Sequence changes in a minibinder against a DUF302 domain-containing protein

The target was a DUF302 domain-containing protein.

Target sequence: MKAKGVTIRKSKYAVKETIDRLQSFIEQHGATTYARINQQEEVNNTGGHLLPLEFILFGNPAAGGPIMKNNPLVALELPLKVIAWEDYNQKVWLAYNEGNYIEERYALPHQQGSPLYLDHVIDMILND

Starting binder sequence: GKTKKEVLEEAIALLEQAAEEAESEEERKLVEEVIEKAKKKASRNPTREDLEEVRREIRKLVMNPKMSFIVAMFLASAAEAALKEWLESN

Predicted structure:
């Protein structure tokens, strides 16, 4: 429902399409998708049950390298990651760690336009 | 608070910074086209609609596949954000 340092956004798209749109943006701009995990499928393969939930791990080393140079501990948060899921009311959500949370936790200087801040790109992807 | 001209000039400065970071000449030229449109509006006491139009042009740049990831993220989180935040608060 809520977690410190996490932004949650509503999506009008299904879980798969929500992550498809983000992945398309990432790859069209020359960044790398390192992993995409269908968590529903992974859980269902154990005999368990999960509503749709997907995870995507992505980044650009040219963007992330300078950040990690300041504090290697930030590599626990990089590459960036996003999840999307469907709740029991059939609403779809997307979540990611807040850029200011990462900056504060790892004592990074705040920089306007930092790639740690997903908010505005996510807004553009979810509002066609 | 900032005037329409002041926030537009801030956005122009951020667009100029993005153009300096461009990875290709094509990318740089696309950003420079938006800079020139914005400067023309800034020179003449810009209206709210002028700010909305420049914001729309920046959003088109962010979504343009010719933009590198670094420049697209910067445009979204800095240049577009500055206009969006001002327009929503005013």
């Amino acid at each position: 429902m809520k977690a410190k340092g996490v932004t949650i956004r509503k999506s009008k798209y299904a879980v798969k399409e929500t992550i498809d749109r983000l992945q398309s943006f990432i790859e069209q701009h020359g960044a790398t998708t390192y992993a995409r995990i269908n968590q529903q499928e992974e859980v269902n393969n154990t005999g368990g049950h999960l509503l749709p939930l997907e995870f995507i791990l992505f980044g650009n080393p040219a963007a992330g390298g300078p950040i990690m140079k300041n504090n290697p501990l930030v590599a626990l948060e990089l590459p960036l990651k996003v999840i999307a899921w469907e709740d029991y009311n059939q609403k779809v959500w997307l979540a990611y760690n807040e850029g200011n949370y990462i900056e504060e936790r790892y004592a990074l200087p705040h920089q306007q336009g930092s790639p740690l801040y997903l908010d505005h790109v996510i807004d553009m992807i979810l509002n066609d | 608070g900032k005037t329409k001209k002041e926030v537009l000039e801030e956005a122009i400065a951020l667009l100029e910074q993005a153009a300096e970071e461009a990875e290709s000449e094509e990318e740089r030229k696309l950003v420079e086209e938006v800079i020139e449109k914005a400067k023309k509006k800034a020179s003449r006491n810009p209206t709210r609609e002028d700010l909305e139009e420049v914001r729309r042009e920046i959003r088109k740049l962010v979504m343009n596949p010719k933009m590198s990831f670094i420049v697209a993220m910067f445009l979204a989180s800095a240049a577009e954000a500055a206009l969006k935040e001002w327009l929503e608060s005013n």

All structures and effects on binding were predicted from computed models, not measured.

(1) The first candidate carried K84S, in binder helix 4, where Lys84 had grazed target His120 and Asp123. It was predicted to bind more avidly than the starting binder and became the working design. Ser84 only brushed target His120, but binder Glu85 gained a hydrogen bond to that histidine, perhaps because its shorter neighbour left it room.

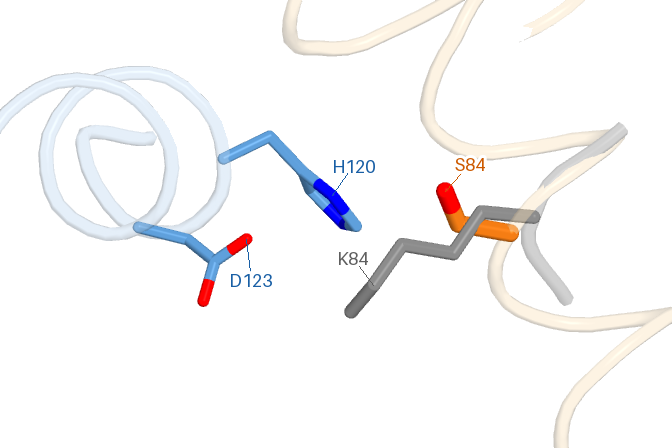
K84S beside target His120 and Asp123, with the old side chain gray, the new one orange and target residues blue. In every panel, a dashed line is a polar contact in that particular model; the description keeps to bonds found in a majority of the models.

(2) R59H+A81L altered binder Arg59 in helix 3, which formed a salt bridge with target Asp123 and lay against Met124, and binder Ala81 in helix 4, which rested on target His120. Relative to the working design, the pair seemed to disfavor the modelled complex strongly. No reliable binding pose emerged. A lost salt bridge or crowding by leucine could have been responsible.

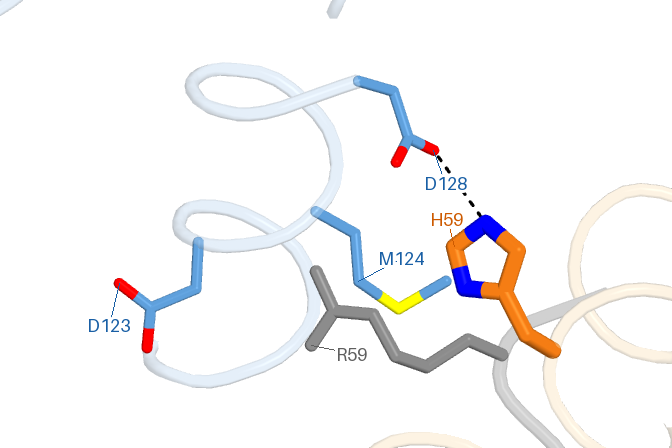
R59H with target Asp123, Met124 and Asp128.

(3) F69Y added a hydroxyl to binder Phe69 in helix 4, which contacted target Phe25, His29, Ala31 and Asn60 and shared a backbone hydrogen bond with His29. Modelled with the target, this candidate was seemingly a far weaker binder. It could not be placed with confidence, suggesting that the site tolerated added polarity or length poorly.

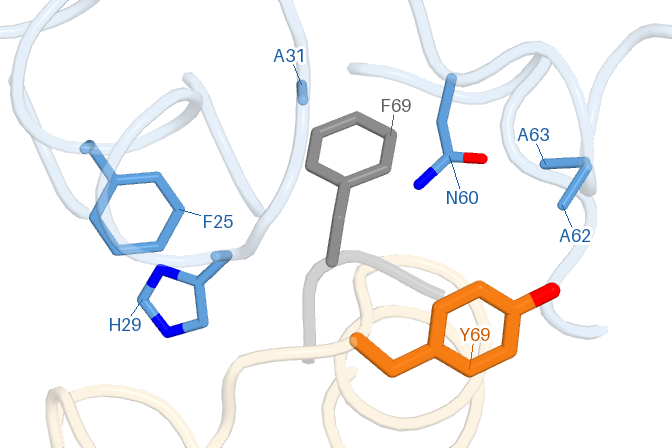
F69Y among target Phe25, His29, Ala31 and Asn60.

(4) M73F replaced binder Met73, which lay against target Pro115 and Val121 from helix 4. The working design was expected to remain much the better binder. Phe73 additionally reached target Phe25 and Leu118, while binder Ser77 switched its hydrogen bond from the backbone of target Gly113 to that of Tyr117. The added contacts did not explain the loss, though a rigid ring may have fitted less comfortably than flexible methionine.

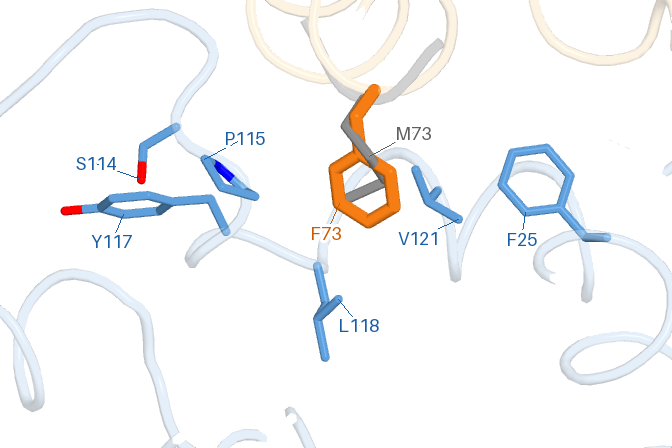
M73F among target Phe25, Pro115, Leu118 and Val121.

(5) V62Y enlarged binder Val62 in helix 3, which touched target Phe25 and Met124 and hydrogen-bonded through its backbone to His29. The candidate was predicted to be a far weaker binder than the working design. No dependable complex was obtained; tyrosine was probably too large for the space valine filled.

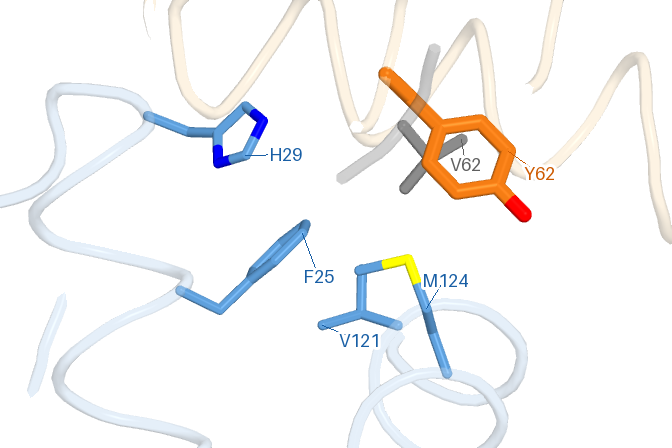
V62Y with target Phe25, His29, Val121 and Met124.

(6) F69R put a charged side chain where binder Phe69 had met target Phe25, His29, Ala31 and Asn60. Recognition of the target was predicted to deteriorate sharply. As with tyrosine, the pose was uncertain, consistent with a site suited to a wholly nonpolar ring.

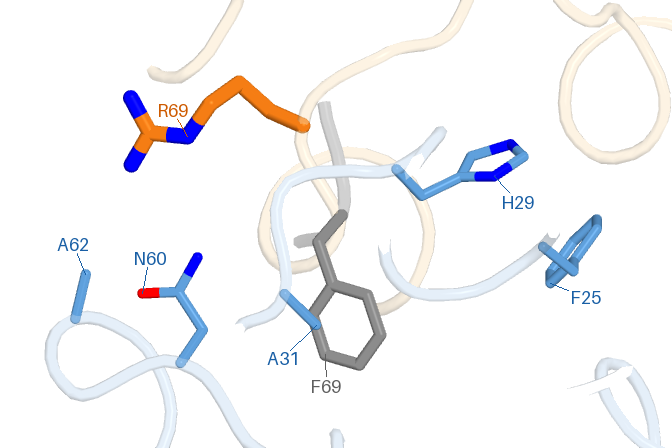
F69R among target Phe25, His29, Ala31 and Asn60.

(7) A76L lengthened binder Ala76 in helix 4, which had only slight contact with target His120, Val121 and Met124. The candidate was expected to bind far less avidly than the working design. It found no convincing pose, so the apparent gap beside alanine may have been too narrow for leucine.

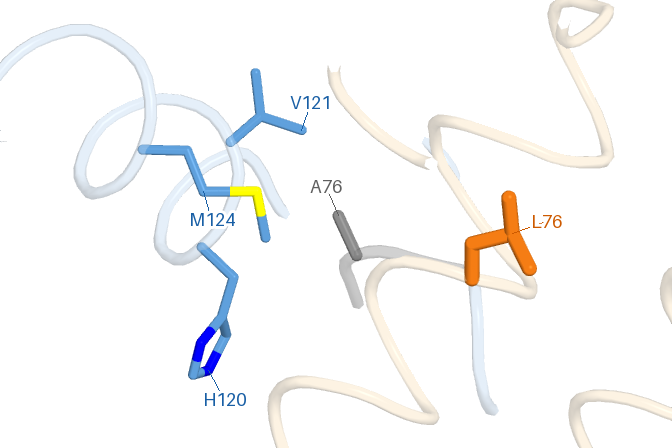
A76L laid onto the earlier design's pose, with target His120, Val121 and Met124.

(8) P65Y changed binder Pro65, which skimmed target Gln28 and His29 from the loop between helices 3 and 4. The mutation was computed to disfavor complex formation heavily. Its contacts could not be assigned, but proline restricts the backbone and may have held the loop in shape.

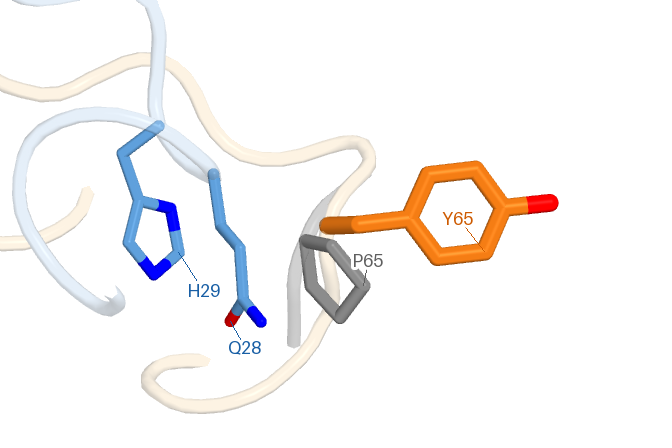
P65Y near target Gln28 and His29.

(9) E10T shortened binder Glu10 in helix 1, which just reached target Gln112. In the model the candidate bound about as well as the working design, and it was not retained. Thr10 made no lasting target contact, while binder Phe74 gained one with target Gln112. Position 10 appeared peripheral.

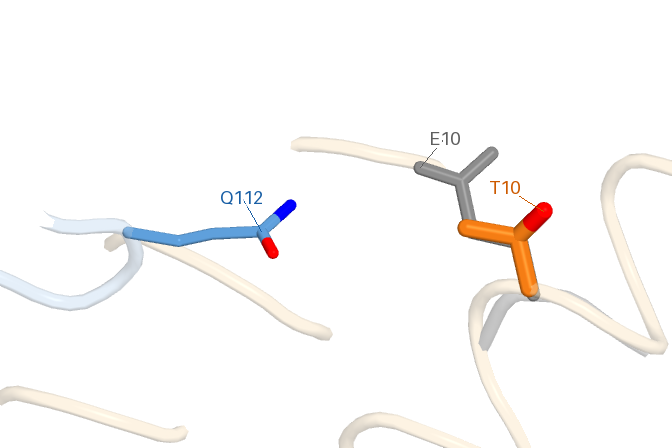
E10T near target Gln112.

(10) M63G removed the side chain of binder Met63, which leaned on target Phe25 from helix 3. The working design was predicted to stay well ahead. Gly63 made a backbone hydrogen bond to target Gln28, which presumably could not offset the lost hydrophobic packing and glycine's tendency to loosen helices.

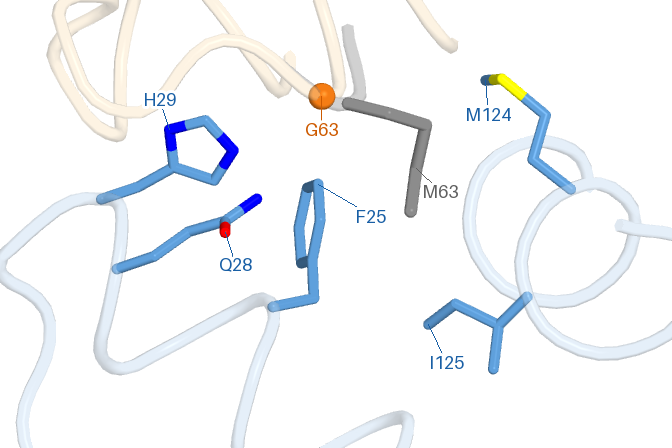
M63G with target Phe25, Gln28, Met124 and Ile125.

(11) L75I exchanged binder Leu75, a helix 4 residue without persistent target contact, for its isomer. The candidate was a stronger predicted binder and became the working design. Ile75 also stayed off the target, but binder Ile70, Ala76 and Glu85 gained packing against target Asn60, Val121 and His120, respectively, while binder Ala72 eased away from target His29. The benefit was probably indirect, through the seating of the helix.

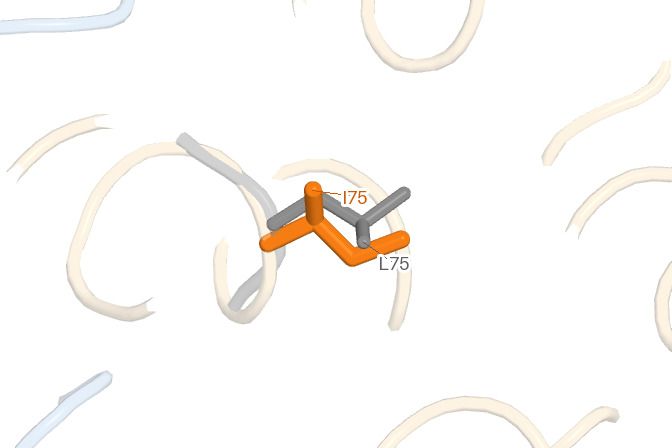
L75I, with no target residue close enough to draw.

(12) I70G+A82V changed two helix 4 residues: binder Ile70 contacted target Asn60, Ala62 and Ala63, whereas binder Ala82 had no regular target partner. Recognition was predicted to improve, and both mutations joined the working design. Gly70 merely grazed target Asn60, and Val82 target Gln112. These sparse contacts did not explain the gain, and neither mutation could be credited alone.

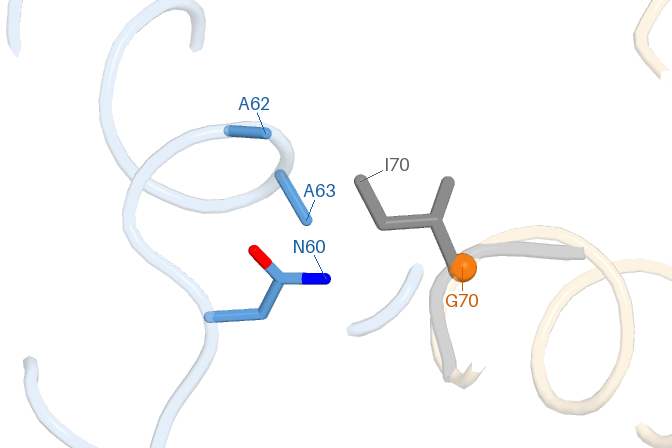
I70G with target Asn60, Ala62 and Ala63.

(13) G70A added a methyl group to binder Gly70, which lightly touched target Asn60. The candidate was expected to bind about as avidly as the working design, which kept glycine. Ala70 made the same faint contact, suggesting that either small residue fitted.

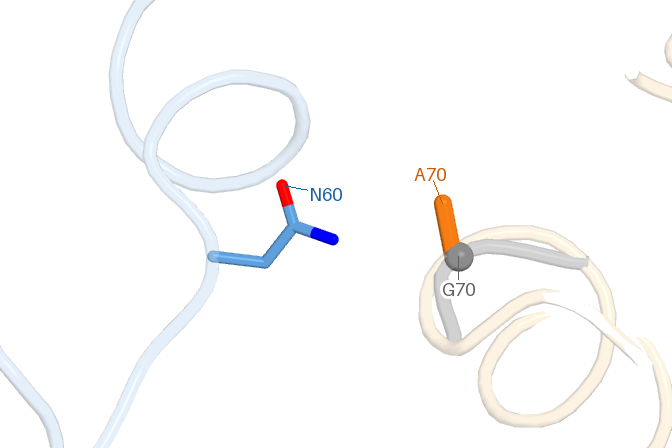
G70A beside target Asn60.

(14) A72H placed a ring at binder Ala72 in helix 4, previously in marginal contact with target Phe25 and His29. In the prediction it strongly disfavored complex formation. The binder shifted, and His72 found no stable partner. Despite new contacts elsewhere, binder Arg59 lost its salt bridges to target Asp123 and Asp128, and binder Met63 left target Met124. Histidine was probably too bulky for the original arrangement.

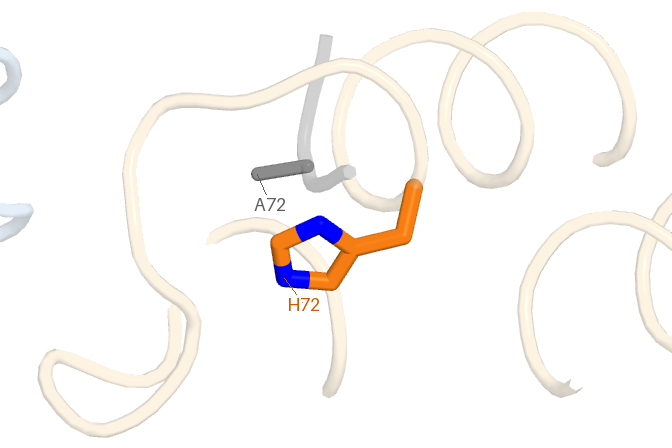
A72H, with the old binder laid onto the new pose and no target residue close enough to draw.

(15) R59N removed the charge of binder Arg59, which paired with target Asp123 and Asp128 and lay against Met124. As modelled, this candidate was seemingly weaker than the working design. Asn59 retained the Met124 contact but neither salt bridge, and binder Ala76 lost its packing with target Val121. A long, positive side chain appeared to suit this acidic patch.

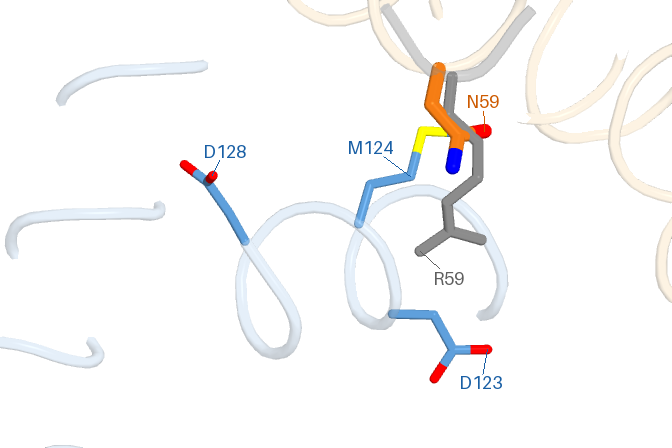
R59N with target Asp123, Met124 and Asp128.

(16) P65I+M67L altered the binder loop, where Pro65 brushed target Gln28 and His29, and binder Met67 brushed the same histidine. The working design remained by far the better predicted binder. No trustworthy pose resulted. Loss of proline's rigidity would fit both this result and P65Y, although M67L may have contributed.

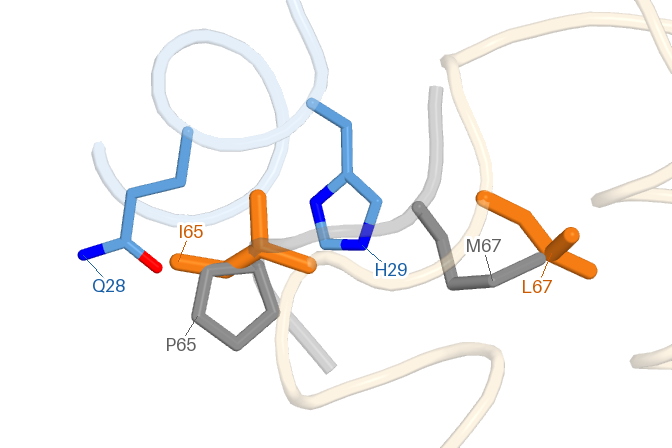
P65I+M67L near target Gln28 and His29.

(17) N64R+A81R replaced binder Asn64, whose loop backbone hydrogen-bonded to target His29, and binder Ala81, which rested on target His120. The candidate was computed to be weaker than the working design. Both contacts survived, but binder Glu85 lost its hydrogen bond and packing with target His120. Arg81 may have displaced it, though that mutation was not tested alone.

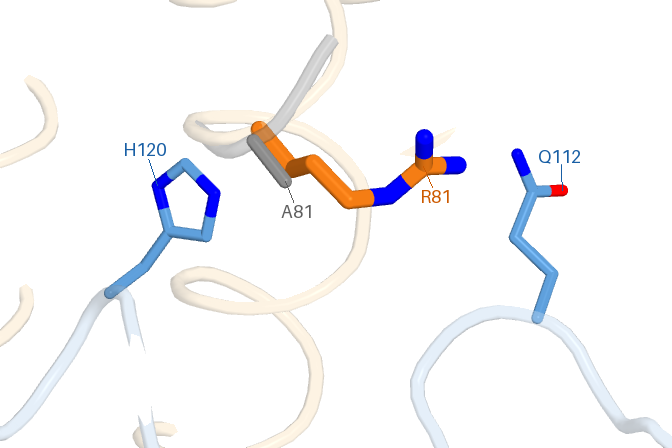
A81R with target Gln112 and His120.

(18) S77N enlarged binder Ser77 in helix 4, which sat against target Gly113 and hydrogen-bonded to the Tyr117 backbone. Recognition was predicted to continue essentially unaltered, and serine was kept. Asn77 added packing with target Tyr117 and a hydrogen bond to the Ser114 backbone. These gains may have been cancelled as binder Ala76 and Glu85 lost their hold on target Val121 and His120, respectively.

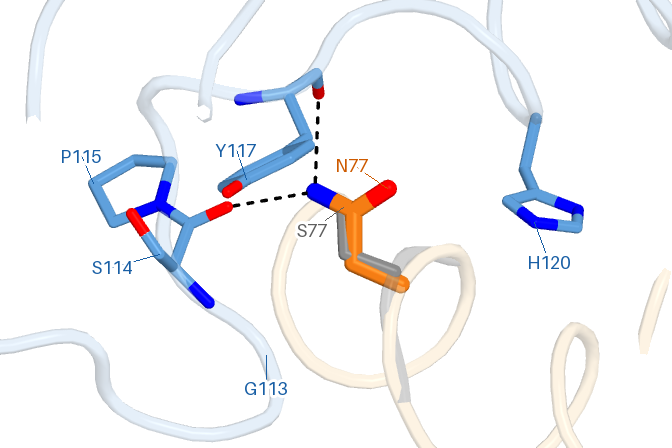
S77N among target Gly113, Ser114, Tyr117 and His120.

The best design overall carried I70G+L75I+A82V+K84S. It was predicted to bind far better than the starting binder, with a confidently modelled interface.

Final sequence: GKTKKEVLEEAIALLEQAAEEAESEEERKLVEEVIEKAKKKASRNPTREDLEEVRREIRKLVMNPKMSFGVAMFIASAAEAVLSEWLESN

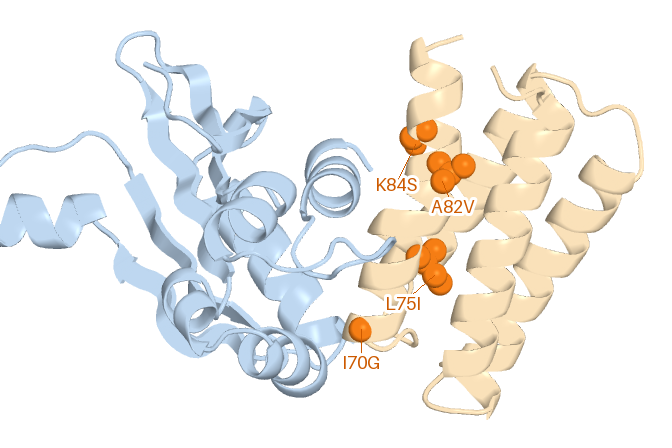
The final complex, with the target pale blue, the binder pale orange and side chains that differ from the start as orange spheres.

The predictions favored a closely fitted hydrophobic centre: binder Phe69 against target Phe25, His29, Ala31, Phe58 and Asn60; compact binder Val62 and longer Met63 against target Phe25 and Met124; and flexible binder Met73 against target Val121. Around it, they favored binder backbone hydrogen bonds to target His29, arginine at binder position 59 for target Asp123 and Asp128, and binder Glu80 and Glu85 within hydrogen-bonding reach of target His120.

Small side chains suited binder positions 70, 72, 76, 84 and probably 81, either serine or asparagine served at 77, and proline at 65 and isoleucine at 75 appeared to help indirectly. The changes to avoid, on these predictions, were added bulk at 62, 72, 73 or 76, polar groups at 69, and removal of the side chain at 63 or the charge at 59.